Researcher: The target is a DUF1064 domain-containing protein from Alphaproteobacteria, possibly one domain of it, and the binder is a nanobody. Both are numbered sequentially.

Target: MAGDKRRVRGTKKTAVGGITFDSKREAERWGQLKFLEQGGEIRNLQRQVPVGLVGWGGPILTPTGRPMKAVIDFVYEDKRLNWATVYEDAKGHETDVSKMKRAILSAQGIEVVLS

Starting nanobody: EVQLQASGGGLVQAGGSLRLSCAASGRTSSAVIMAWFRQAPGKEREFVTAINLGGFVLSYTDSVKGRFTISRDNAKNTVYLEMNSLKPEDTAVYYCATAPKVPIRLLVKLEAYDYWGQGTQVTVSS

Predicted structure:
């Protein structure tokens, strides 16, 4: 149900296979990853995956006590990496908050790949 | 400088279970990625599994997937390897290793790890 011609005019939302994406780059990368999954080069492909942020004292919490999370565009296992889990964001442009969250993930041992 | 001490090895019959521990001391804030490797007699040391600071498992080598579980207790600076359904092929010295940062493409490479324990022997009899 696209129903709206504005889908062709570069809105920030892009629909592919019944999924609405935040950008054309994210939608394009999803298609590439789905192709790799169908070909058996990656597995367990997921999108928009919340990952908890942790420090040495345990989970990092919001002021209201809820676990603070980073939402990762794509998470999958990669055959070329002995099926290690890859955390990937489709775009390198980041807000200050997004950069801070990625730095926290790096400090806890998750290096987010930017594509 | 991080010092690692692996323990919990022993002799067990095929199908049995063991739980290995690896305690970190010294500059434990550098022990962000914790990994287990193993070396069978006459073979190269090989990657088994790794875990990050948040308790997320980064990989299991295929031969142990579904049988081994890695976990960590950051309050004790200790990583564990729970080994179930053990096979004679699992016989090896098990080493723990750590580094503050491991690029994902180097996860299974010995060179990516800065500190190593002495190892603990696991022997699985048929």
């Amino acid at each position: 149900m696209a129903g709206d011609k504005r889908r062709v005019r570069g809105t920030k939302k892009t629909a592919v296979g019944g999924i609405t994406f935040d950008s054309k780059r994210e939608a394009e990368r999803w298609g590439q990853l789905k192709f790799l999954e169908q070909g058996g080069e990656i597995r367990n492909l997921q999108r928009q995956v919340p990952v908890g942020l942790v420090g040495w004292g345990g989970p990092i919490l919001t002021p209201t006590g809820r676990p603070m999370k980073a939402v990762i565009d794509f998470v999958y296992e990669d055959k070329r990496l002995n099926w290690a889990t890859v955390y990937e964001d489709a775009k390198g442009h980041e807000t200050d908050v997004s950069k801070m969250k990625r730095a926290i993930l790096s400090a806890q041992g998750i290096e987010v790949v930017l594509s | 400088e991080v010092q690692l001490q692996a323990s919990g090895g022993g002799l067990v019959q095929a199908g049995g279970s063991l739980r290995l521990s690896c305690a970190a001391s010294g500059r434990t804030s550098s022990a962000v990625i914790m990994a287990w490797f193993r070396q069978a007699p006459g073979k190269e040391r090989e990657f088994v599994t790794a875990i990050n600071l948040g308790g997320f498992v980064l990989s299991y080598t295929d031969s142990v997937k579904g049988r081994f579980t890695i976990s960590r207790d950051n309050a004790k600076n200790t990583v564990y390897l729970e080994m179930n359904s053990l096979k004679p092929e699992d016989t090896a010295v098990y080493y723990c290793a750590t580094a503050p940062k491991v690029p994902i493409r180097l996860l299974v490479k010995l060179e990516a790890y800065d500190y190593w324990g002495q190892g603990t022997q696991v022997t699985v009899s048929s």

Where is the site?

Modeller: It spans the target's strand residues Glu77 and Trp83 to Tyr87, a helix end at Gln108, and loops holding Trp56, Asn82 and Gly109 to Glu111. All structures and outcomes here are computed predictions, untested by experiment.

Researcher: What does mutating the binder's phenylalanine 56 to asparagine do?

Modeller: It is computed to be strongly favorable, giving a new running best. In CDR2, the ring rests against the target's Val51 and Ile110, whereas asparagine only grazes that area. The contacts leave the gain unexplained, though a small polar residue may fit more easily.

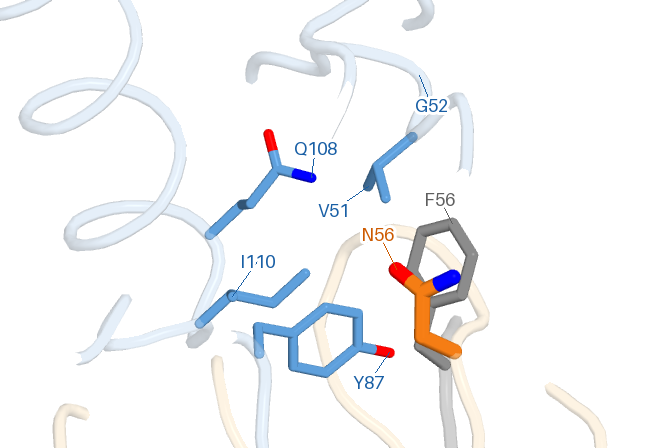
Phenylalanine 56 to asparagine near the target's Val51, Tyr87 and Ile110, with the old side chain gray, the new orange and the target blue. These views use one predicted model apiece and draw its polar contacts as dashes; a bond that most other predictions lack is treated as absent in the text.

Researcher: What about leucine 53 to serine with isoleucine 104 to serine?

Modeller: The pair is computed to be strongly unfavorable, with no reliable pose. Leu53 in CDR2 lies against the target's Trp56 and Gln108, and Ile104 in CDR3 covers its Leu81, Ala84 and Val86. Serines probably leave both patches underfilled.

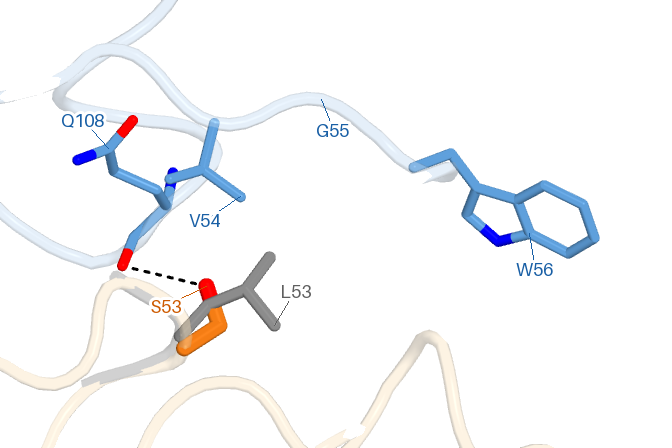
Leucine 53 to serine beside the target's Val54, Trp56 and Gln108.

Researcher: And glycine 54 to tryptophan?

Modeller: This candidate is computed to be strongly unfavorable. The CDR2 glycine skims the target's Val54 and Gln108, and tryptophan leaves the pose uncertain, perhaps for lack of room.

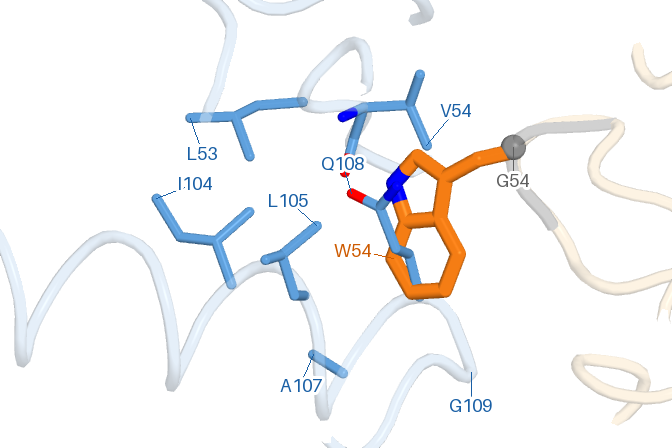
Glycine 54 to tryptophan, laid onto the earlier pose, near the target's Val54, Gln108 and Gly109.

Researcher: How does isoleucine 33 to leucine fare?

Modeller: It is computed to be unfavorable. Ile33 in CDR1 touches the target's Gly109, but leucine holds no steady contact, and the binder's Asp62 loses a hydrogen bond to the target's Trp83. Branching seems to matter here.

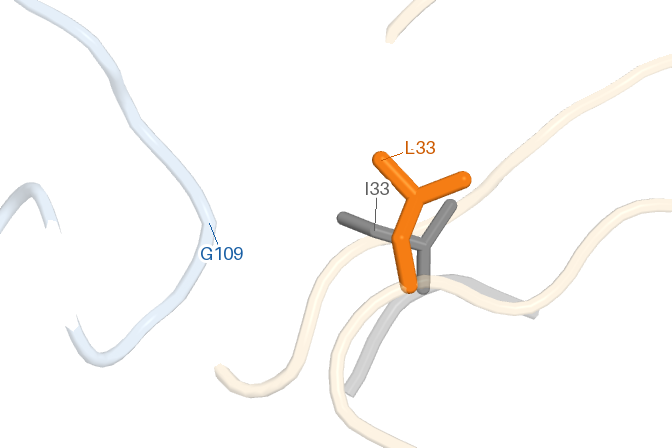
Isoleucine 33 to leucine by the target's Gly109.

Researcher: Take valine 32 to arginine with leucine 53 to aspartate.

Modeller: Together they are computed to be strongly unfavorable, and no dependable pose emerges. Val32 in CDR1 and Leu53 both lean on the target's Gln108. Burying charges there may be costly, but either mutation could be responsible.

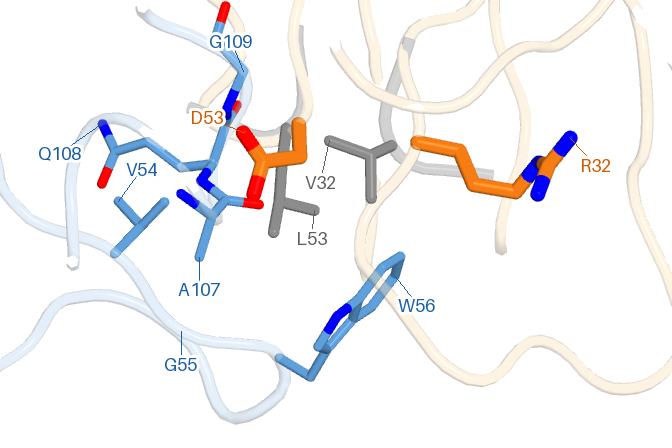
Leucine 53 to aspartate and valine 32 to arginine, laid onto the earlier pose, near the target's Trp56 and Gln108.

Researcher: What happens with lysine 101 to arginine?

Modeller: That is computed to be about neutral, so lysine stays. Both form a salt bridge from CDR3 to the target's Glu111. Arginine adds a hydrogen bond to its Ser106 without evident benefit, suggesting that the charge is what counts.

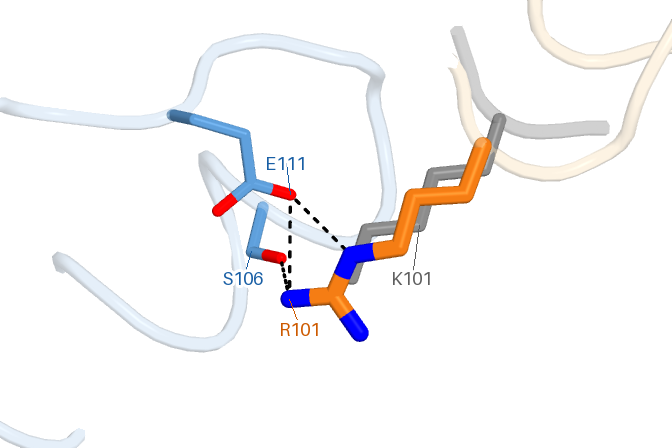
Lysine 101 to arginine with the target's Ser106 and Glu111.

Researcher: And serine 59 to tyrosine with isoleucine 104 to methionine?

Modeller: The combination is computed to be strongly unfavorable, leaving no trustworthy pose. Ser59 in CDR2 hydrogen bonds to the backbone of the target's Asn82 and touches Ala84. Tyrosine might crowd that spot, or flexible methionine might fit Ile104's hydrophobic patch poorly.

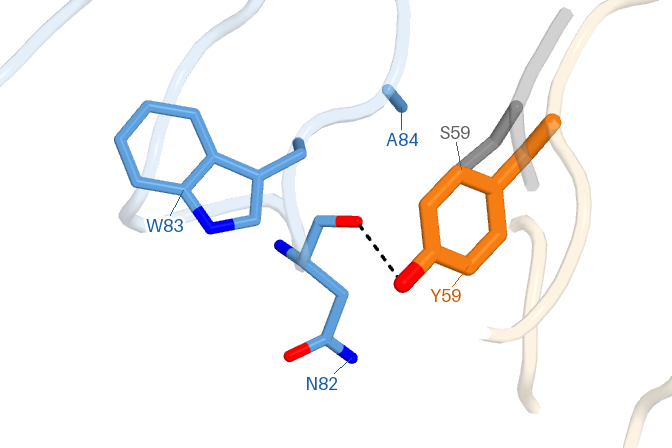
Serine 59 to tyrosine by the target's Asn82, Trp83 and Ala84.

Researcher: What of valine 32 to tryptophan?

Modeller: It is computed to be strongly unfavorable. Valine sits against the target's Gln108, while tryptophan yields no settled pose. The space probably suits a compact side chain.

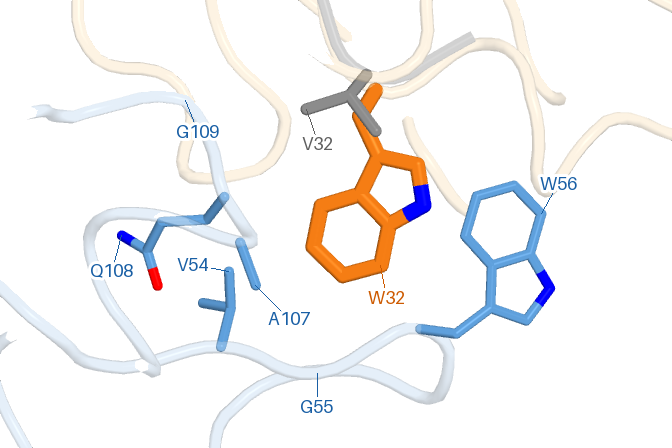
Valine 32 to tryptophan near the target's Trp56 and Gln108.

Researcher: Consider serine 59 to glycine with leucine 107 to tyrosine.

Modeller: This pair is computed to be strongly favorable and becomes the running best. Leu107 in CDR3 only brushes the target's Ala84, but tyrosine lies against Asn82 and Ala84 and hydrogen bonds to their backbone. Gly59 gives up serine's contacts there, possibly making room. Elsewhere, the binder's Asn56 settles against the target's Ile110, and the binder's Asp62 loses its bond to Trp83.

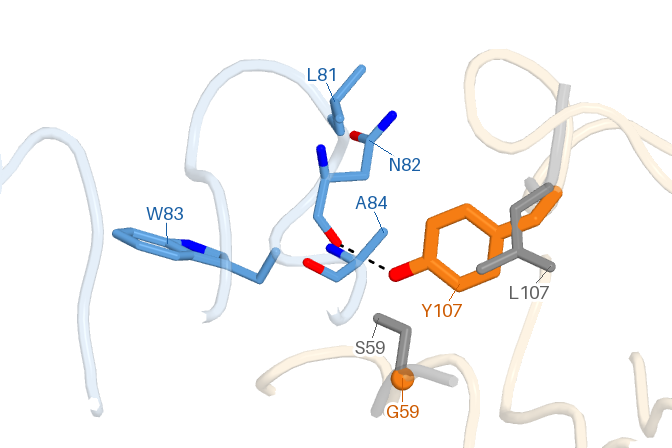
Leucine 107 to tyrosine and serine 59 to glycine by the target's Asn82 and Ala84.

Researcher: How about asparagine 52 to glycine?

Modeller: The mutation is computed to be unfavorable. Asn52 in CDR2 meets the target's Gly109, whereas glycine merely grazes Gln108. The salt bridge from the binder's Lys101 to Glu111 also goes, so asparagine may steady the wider interface.

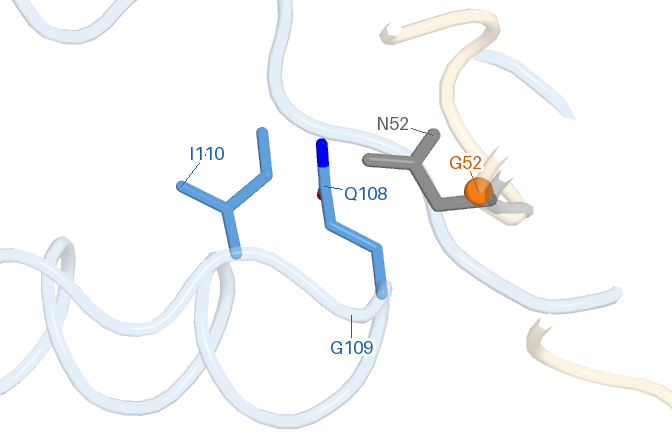
Asparagine 52 to glycine beside the target's Gln108, Gly109 and Ile110.

Researcher: And alanine 31 to proline with leucine 53 to tyrosine?

Modeller: They are computed to be strongly unfavorable, with the pose in doubt. Ala31 in CDR1 hardly reaches the target's Trp56, while Leu53 nestles among its Val54, Trp56 and Gln108, sharing a backbone hydrogen bond with Gln108. Tyrosine may be too large, or proline may distort its loop.

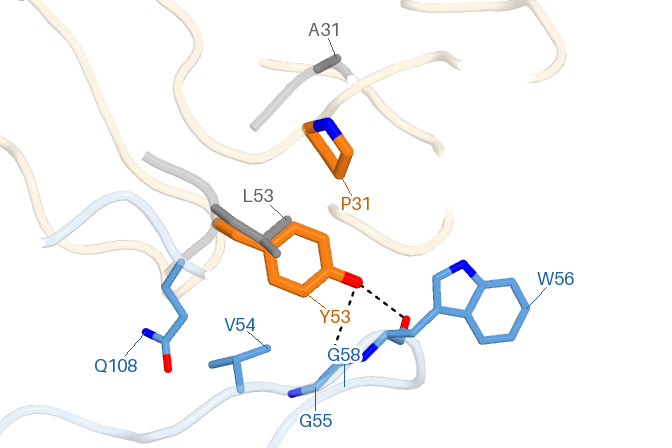
Leucine 53 to tyrosine and alanine 31 to proline near the target's Val54, Trp56 and Gln108.

Researcher: What does tyrosine 107 to glycine do?

Modeller: It is computed to be strongly unfavorable. Without the ring and hydroxyl that engage the target's Asn82 and Ala84, no reliable pose remains. This supports tyrosine as an anchor, at least alongside Gly59.

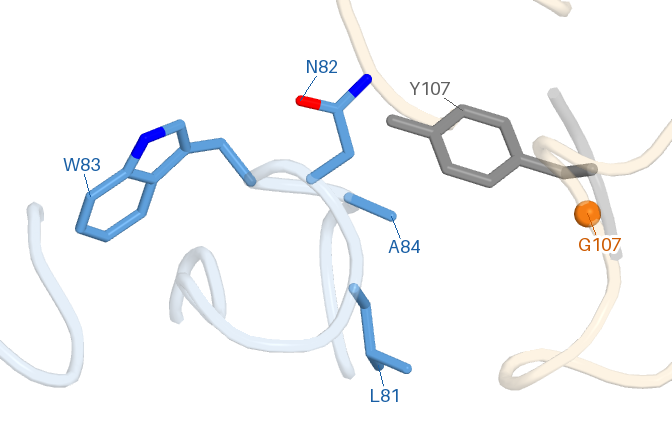
Tyrosine 107 to glycine by the target's Asn82 and Ala84.

Researcher: Take alanine 31 to serine with leucine 53 to valine.

Modeller: This candidate is computed to be strongly unfavorable and has no convincing pose. Shorter valine may not span the target's Val54, Trp56 and Gln108 as leucine does, though the serine, replacing an alanine near Trp56, could contribute.

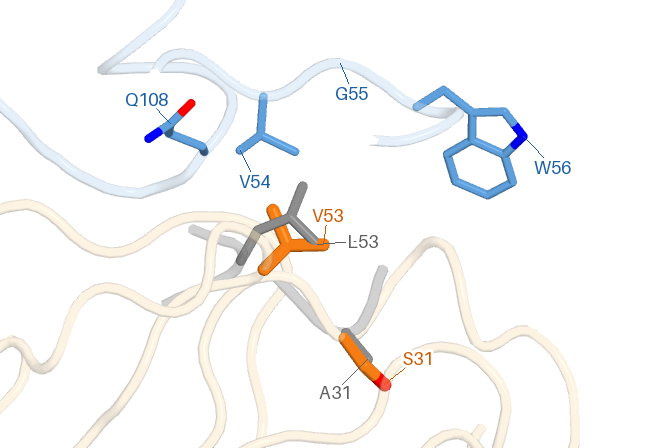
Leucine 53 to valine and alanine 31 to serine near the target's Val54, Trp56 and Gln108.

Researcher: What about threonine 28 to lysine with leucine 58 to methionine?

Modeller: These are computed to be favorable, and both join the running best. In CDR1, threonine scarcely touches the target's Trp56, but lysine's long chain rests on it, and the binder's Val32 now does too. Met58 in CDR2 keeps leucine's backbone hydrogen bond to the target's Thr85. The added packing may explain the gain, but neither mutation is isolated.

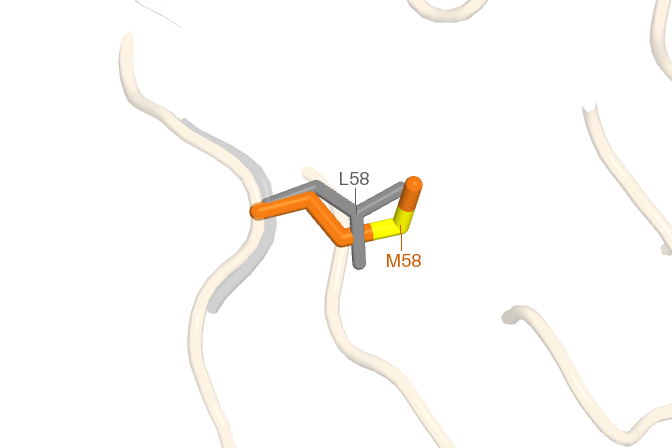
Leucine 58 to methionine, with no target residue near enough to draw.

Researcher: And methionine 58 to tyrosine?

Modeller: That is computed to be strongly unfavorable. The backbone bond to the target's Thr85 gives way to a hydrogen bond with Gly109's backbone. The binder gains packing on the target's Gln108 and Glu111 but loses some on Val54 and Asn82, plus Asp62's salt bridge to the target's Arg43. The ring appears to shift the interface.

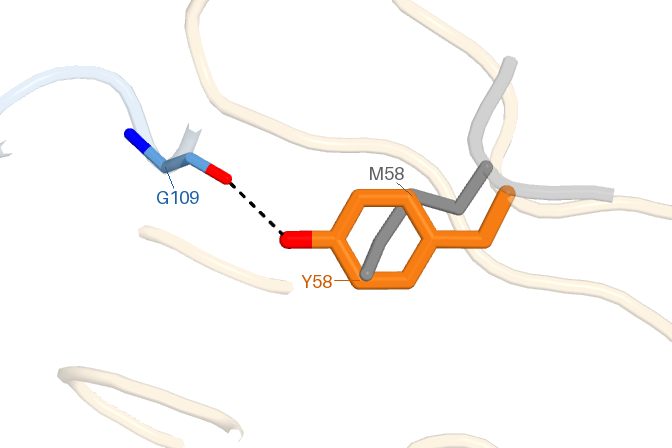
Methionine 58 to tyrosine by the target's Gly109.

Researcher: How does serine 29 to phenylalanine with asparagine 56 to isoleucine fare?

Modeller: The pair is computed to be strongly unfavorable. Phe29 in CDR1 lies on the target's Trp56, which serine only skims, but the binder's Lys28 and Val32 leave that ring and its Leu53 leaves Val54. Ile56 also loosens asparagine's contact with the target's Ile110. Phenylalanine may displace better contacts, though isoleucine could share the cost.

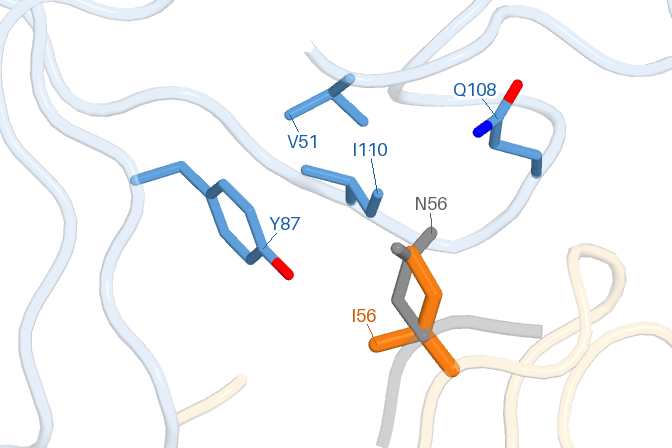
Asparagine 56 to isoleucine near the target's Val51, Tyr87 and Ile110.

Researcher: And isoleucine 33 to leucine with isoleucine 104 to aspartate?

Modeller: They are computed to be strongly unfavorable, with no dependable pose. Ile33 now only grazes the target's Gly109, though leucine there is unfavorable alone in an earlier candidate. Aspartate probably adds to the harm by putting charge against the target's nonpolar Leu81, Ala84 and Val86.

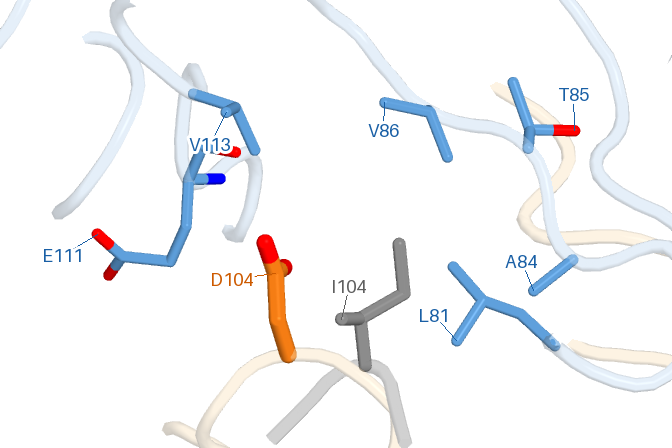
Isoleucine 104 to aspartate by the target's Leu81, Ala84 and Val86.

Researcher: Which design is best overall?

Modeller: The one carrying Lys28, Asn56, Met58, Gly59 and Tyr107. It is computed to be strongly favorable relative to the start, and its interface is predicted with confidence.

Its sequence: EVQLQASGGGLVQAGGSLRLSCAASGRKSSAVIMAWFRQAPGKEREFVTAINLGGNVMGYTDSVKGRFTISRDNAKNTVYLEMNSLKPEDTAVYYCATAPKVPIRLYVKLEAYDYWGQGTQVTVSS

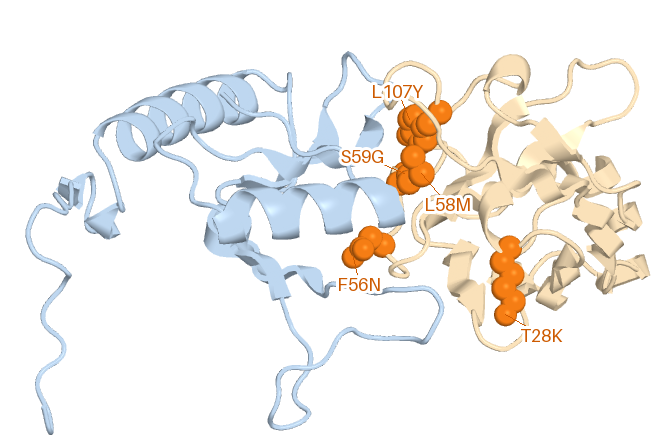
The final complex, with the target pale blue, the binder pale orange and the mutated side chains as orange spheres.

Researcher: What does this target want from a binder?

Modeller: The predictions favor nonpolar packing at two patches: the binder's Leu53, Val32 and the chain of Lys28 around the target's Trp56, and its Ile104 on the target's Leu81, Ala84 and Val86. Replacements at 53 and 104 all fare badly, although always in pairs.

They also favor Tyr107, accompanied by Gly59, against the target's Asn82 and Ala84, lysine or arginine at 101 facing its Glu111, and backbone hydrogen bonds from binder positions 53 and 58 to its Gln108 and Thr85. Ile33, Asn52 and Asn56 are the preferred residues along the target's Gly109 and Ile110.

They argue against large rings at binder positions 32, 54, 56 and 58, against removing the side chain at 52 or 107, and, more tentatively, against charges in the nonpolar patches.